# Mutations in a minibinder against a DUF2283 protein

The target is a DUF2283 domain-containing protein from Methanomicrobiaceae.

Target sequence: MAVNRISTDANAIDYDSENDSLFFFIKGAEYSHSLNMNNIILDFNTDQSLKGVEILNASKKFGVPKHALRNPNQMVLDLDVSEEKIDLKISLVLRIRNKPTPKAINIEDINEFNIPAGTMTMSCGVC

Starting binder sequence: VQRIYTKPVREAYRKLLRILRRNRGDPRHRELKRKLQALSIAKQAEVFQIIWEHVPDESLTDLELAQVMGLVERLAQ

All structures and binding effects described here are computed predictions, not experimental measurements.

## The first helix and the N-terminal strand

The first candidate combines R10E and L17M in the binder's first helix. Arg10 forms salt bridges with target Asp43 and Glu54 and rests on target Tyr31 and Ile41, while Leu17 touches target Asn19 and hydrogen-bonds to it through the backbone. With this pair, predicted binding suffers greatly. No reliable pose emerges. Charge repulsion at position 10 is a likely cause, although the two mutations are not separated.

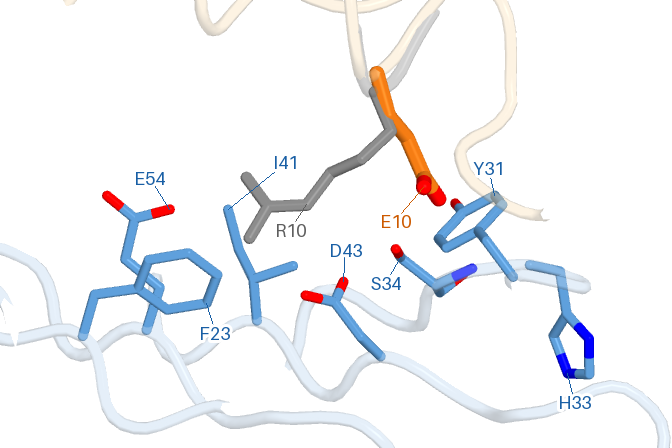
R10E laid onto the earlier pose, with the old side chain gray, the new one orange and target residues, including Asp43 and Glu54, blue. Each close-up shows one of several predicted models, with close polar atoms joined by dashes; only those that persist from model to model count as bonds in the text.

Y13R replaces a tyrosine in the same helix that lies against target Ile41, Glu54 and Leu56. In this model, it appears to leave the binder far worse at binding. The complex cannot be placed with confidence. A long, charged side chain may suit this partly hydrophobic patch poorly.

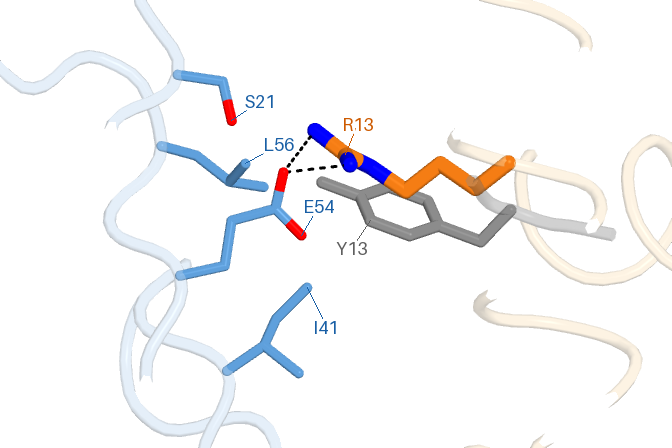
Y13R beside target Ile41, Glu54 and Leu56.

Y13K puts lysine in place of that tyrosine, facing the same patch. For this binder, the mutation is predicted to hinder binding. The pose is uncertain, but any attraction to target Glu54 apparently fails to compensate for losing the ring.

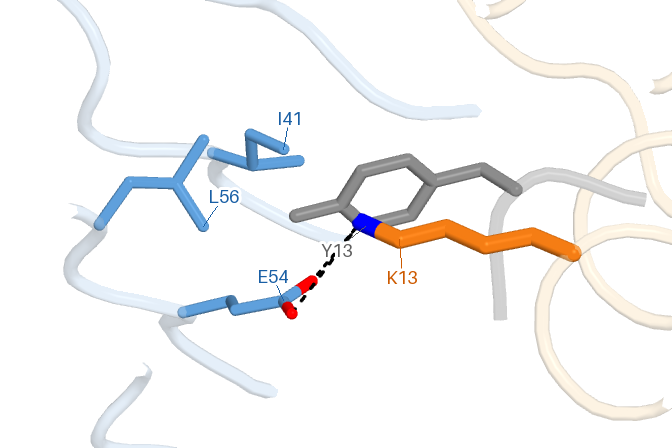
Y13K with target Ile41, Glu54 and Leu56.

R21N shortens a first-helix arginine that lies against target Asp16 and forms a salt bridge with it. Here, modelled binding suffers. No dependable structure results, though losing the charge pair is a plausible reason.

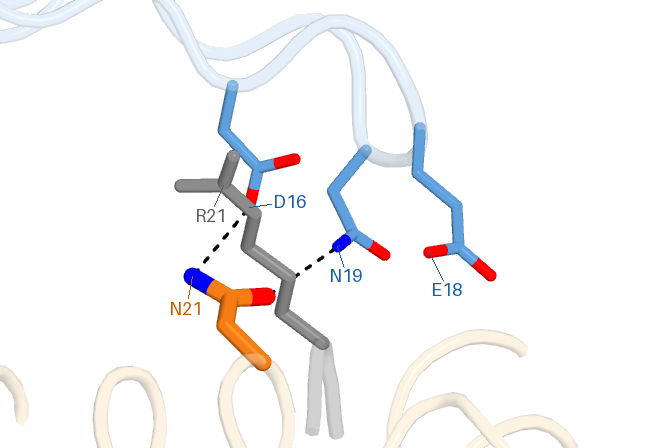
R21N near target Asp16, Glu18 and Asn19.

Y5Q alters the binder's strand, where Tyr5 makes backbone hydrogen bonds to target Tyr31 and Ser34, rests against Ser34 and Asn36, and hydrogen-bonds to Asn36. The model suggests that it leaves the binder much worse at binding. The pose is unresolved. Glutamine could make the same backbone bonds, so the aromatic side chain probably matters.

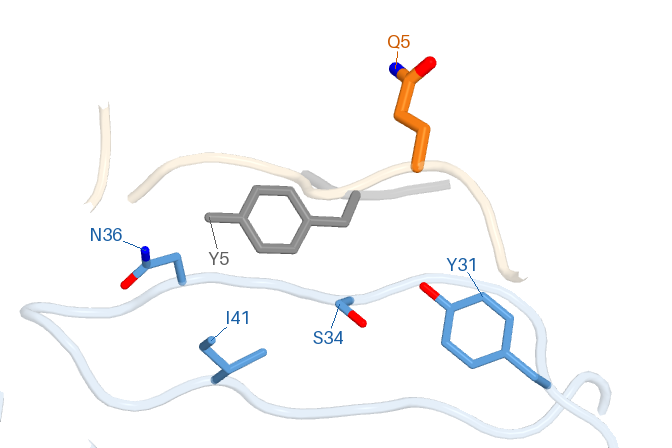
Y5Q among target Tyr31, Ser34, Asn36 and Ile41.

## The third helix and the loop after the strand

W52A, also made on the starting design, removes a third-helix tryptophan that has no persistent target contact. The mutation is predicted to help binding greatly, and this candidate becomes the running best.

Ala52 makes no steady contact either, but the interface shifts elsewhere. Binder Gln2 gains hydrogen bonds to target Asp109 and the Ile110 backbone, and contacts Phe113. Binder Arg3 loses its contacts with target Asp109 and Phe113, and binder Arg21 loses its salt bridge to Asp16. Removing the bulky ring may let the binder settle differently, but the contacts do not explain so large a gain.

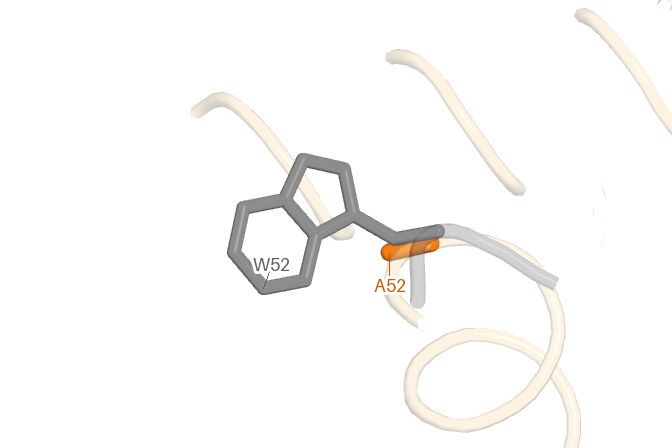
W52A, with no target residue close enough to be drawn.

On this background, T6W enlarges a loop residue that only grazes target Tyr31. With this mutation, predicted binding suffers badly. Trp6 contacts target Ile41 and hydrogen-bonds to Glu54 and, through its backbone, Tyr31. Binder Val1 gains contacts with target Leu35, Met37 and Asp109, but Gln2 loses those it had just acquired. The large ring may displace the strand at a cost that outweighs the added contacts.

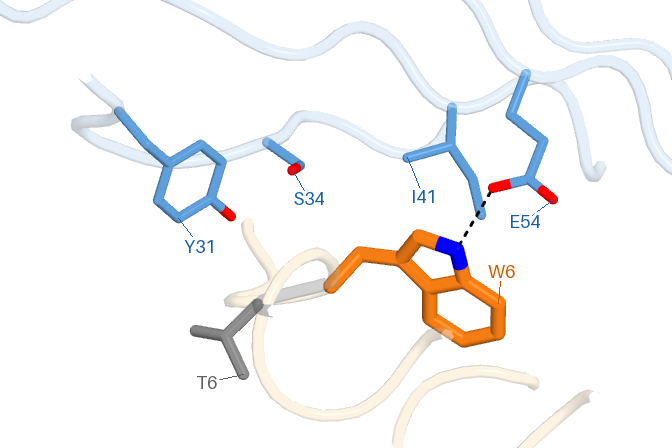
T6W near target Tyr31, Ile41 and Glu54, with the old binder laid onto the new pose.

## Along the first helix

R10T and Y13W together replace the arginine paired with target Asp43 and Glu54 and the tyrosine now resting on target Ile41 and Leu56. In this model, they appear to leave the binder far worse at binding. There is no trustworthy pose. Lost charge, an oversized ring or both could be responsible.

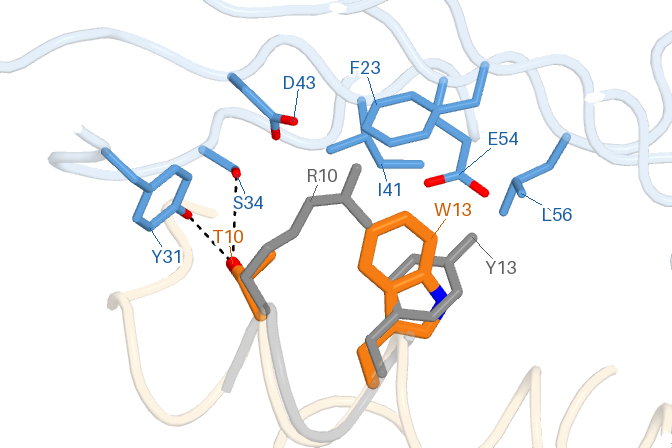
R10T and Y13W with target Ile41, Asp43, Glu54 and Leu56.

The next candidate pairs T6F, at the threonine that brushes target Tyr31, with Y13R, at the tyrosine on target Ile41 and Leu56. The combination is computed to hinder binding severely. Phe6 contacts target His33, while Arg13 keeps the tyrosine's partners and adds a salt bridge to Glu54. These contacts do not explain the loss, though it echoes the earlier results for T6W and Y13R.

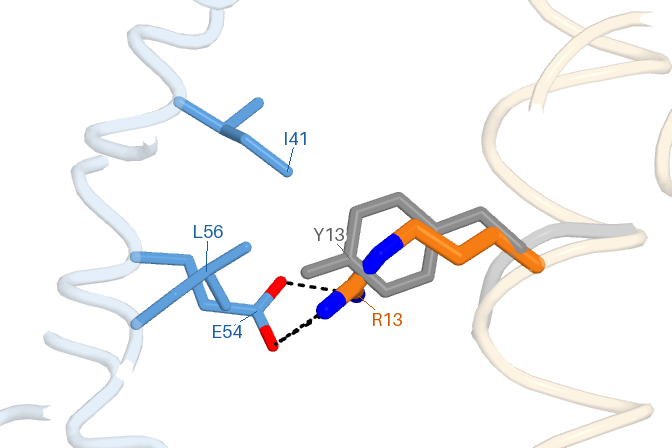
Y13R against target Ile41, Glu54 and Leu56.

R21N recurs on the W52A background, where Arg21 lies against target Asp16 and Glu18. Predicted binding suffers heavily. Asn21 hydrogen-bonds to target Asp16 and Asn19, but binder Leu17 loses its hold on Asn19, and binder Lys33 its salt bridge to Glu18. Arginine's length and charge seem to suit this acidic stretch even without a steady salt bridge.

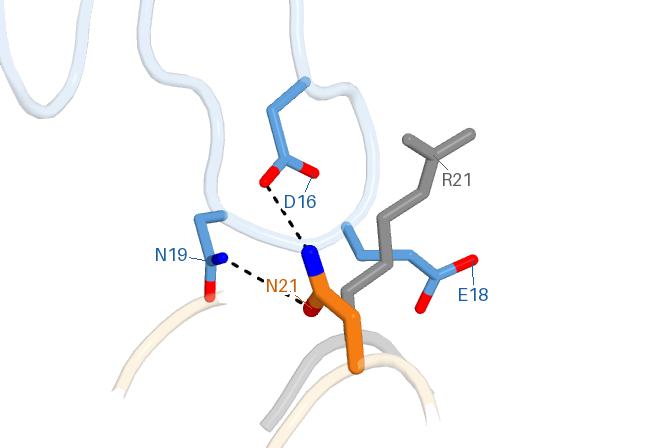
R21N beside target Asp16, Glu18 and Asn19.

## The strand and the helices facing the target's sheet

R3V and K7L exchange two positive residues for hydrophobic ones. Arg3 pairs backbone to backbone with target Asn36, and Lys7, in the first helix, leans on target Tyr31. In this model, the pair appears to leave the binder better at binding, and both mutations join W52A in the running best.

Val3 and Leu7 retain those contacts, and binder Arg21 regains its salt bridge to target Asp16. Valine's preference for strands and leucine's fit against an aromatic ring could each contribute, so neither can be credited alone.

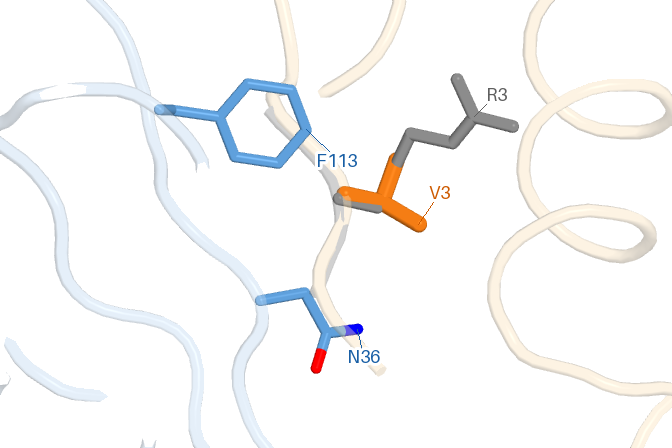
R3V with target Asn36 and Phe113.

R10M removes the charge from a side chain that bridges target Asp43 and Glu54 and touches target Tyr31 and Ile41. For this binder, it is expected to hinder binding greatly. Met10 keeps only the Tyr31 contact. Binder Arg14 trades its salt bridge with target Asp14 for one with Asp43, and binder Tyr5 loses contact with target Ile41. A long nonpolar chain apparently cannot stand in for the charge.

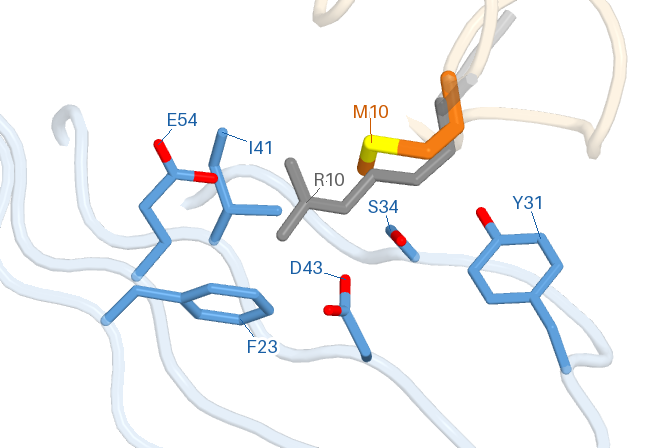
R10M facing target Tyr31, Asp43 and Glu54.

R10Q replaces the same salt-bridging arginine, and I41M accompanies it at a third-helix binder residue that touches target Asn36. With these mutations, modelled binding suffers sharply. The binder has no reliable placement. Neutral glutamine cannot form the salt bridges, which is the likelier cause, but the effect of I41M alone is unknown.

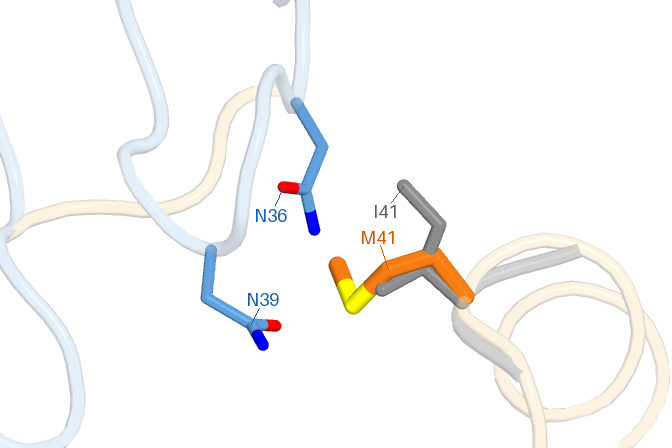
I41M near target Asn36 and Asn39, with the variant laid onto the earlier pose.

Q2M changes a strand residue that sits against target Leu35, Met37, Glu112 and Phe113 and hydrogen-bonds to Asp109 and the Ile110 backbone. In this model, the binder appears about as good at binding as before, and the mutation is not kept. Met2 retains the packing, reaches target Ile86 and makes a backbone hydrogen bond to Glu112. These gains may roughly offset the loss of glutamine's hydrogen bonds.

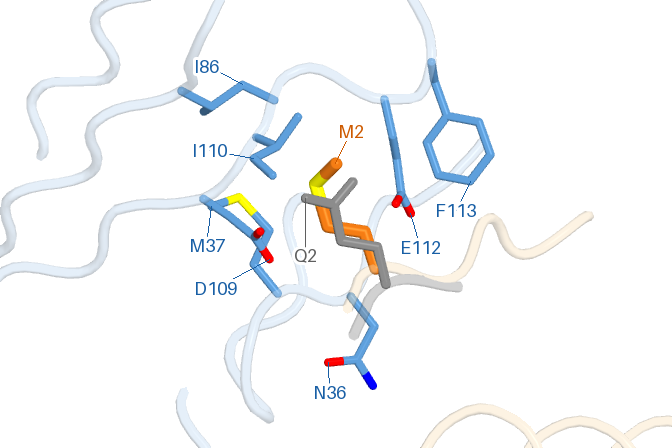
Q2M among target Met37, Ile86, Asp109, Glu112 and Phe113.

R10D substitutes a short acidic side chain for the arginine paired with target Asp43 and Glu54. It is predicted to hinder binding severely. No pose can be assigned with confidence, consistent with repulsion between neighboring carboxylates.

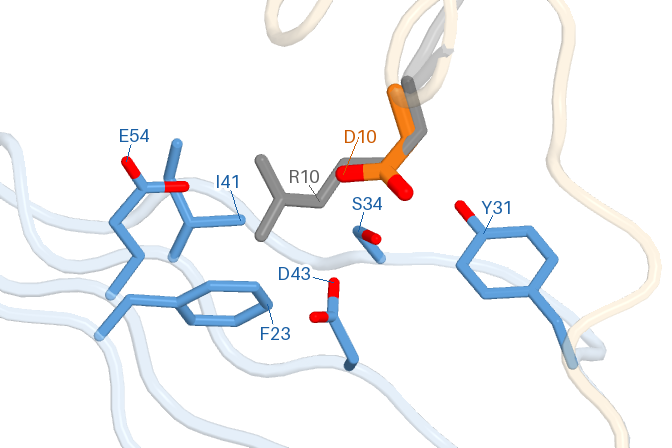
R10D laid onto the earlier pose, beside target Asp43 and Glu54.

Y13H changes the tyrosine that, in the running best, touches target Ile41 and Glu54. With histidine here, predicted binding improves, and the mutation is kept. His13 rests on target Leu56 instead. A compact, polar ring may fit this mixed hydrophobic and acidic surface better than larger rings or long positive chains, although the contacts alone do not establish why.

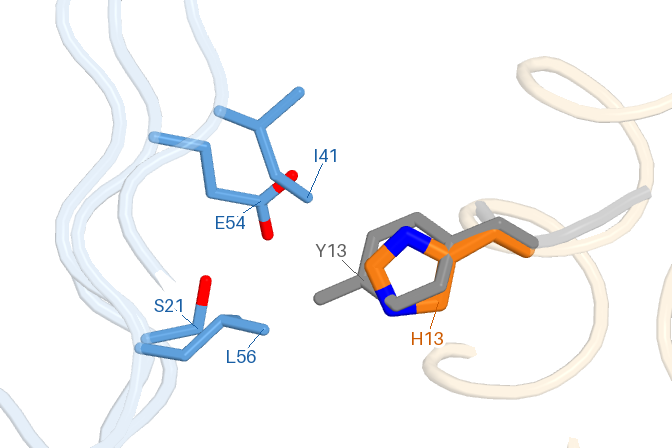
Y13H with target Ser21, Ile41, Glu54 and Leu56.

## The interface as a whole

The overall best design carries R3V, K7L, Y13H and W52A. It has a confidently modelled interface and is predicted to bind far better than the start.

Final binder sequence: VQVIYTLPVREAHRKLLRILRRNRGDPRHRELKRKLQALSIAKQAEVFQIIAEHVPDESLTDLELAQVMGLVERLAQ

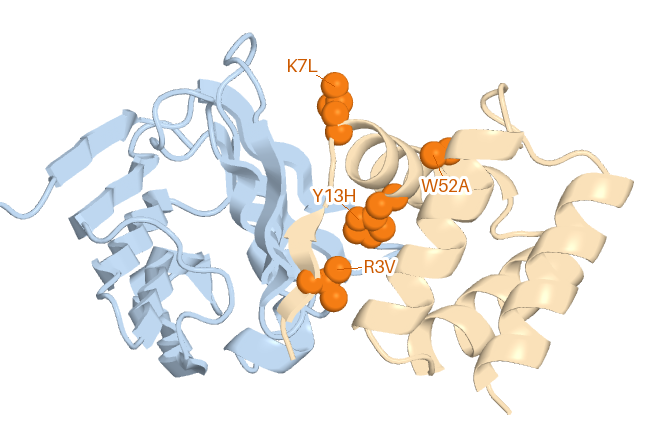
The final complex, with the target pale blue, the binder pale orange and the side chains that differ from the start as orange spheres.

The predictions favor a binder that meets the target's acidic residues with long, positive side chains. Arg10, paired with target Asp43 and Glu54, is the clearest case, since every candidate that replaces it fares far worse. Arginine is also preferred to asparagine at position 21, beside target Asp16 and Glu18. Binder Arg14 and Lys33 supply further salt bridges but are not varied.

They also favor a strand paired with target Ser34 and Asn36, carrying tyrosine at position 5 and glutamine or methionine at position 2. Val3 and Leu7 are favored as a pair, histidine is the best residue tried at position 13, and alanine is strongly preferred to tryptophan at position 52 despite making no steady target contact. The predictions argue against neutral or acidic residues at position 10, lysine or arginine at position 13, and tryptophan, or possibly any bulky ring, at position 6.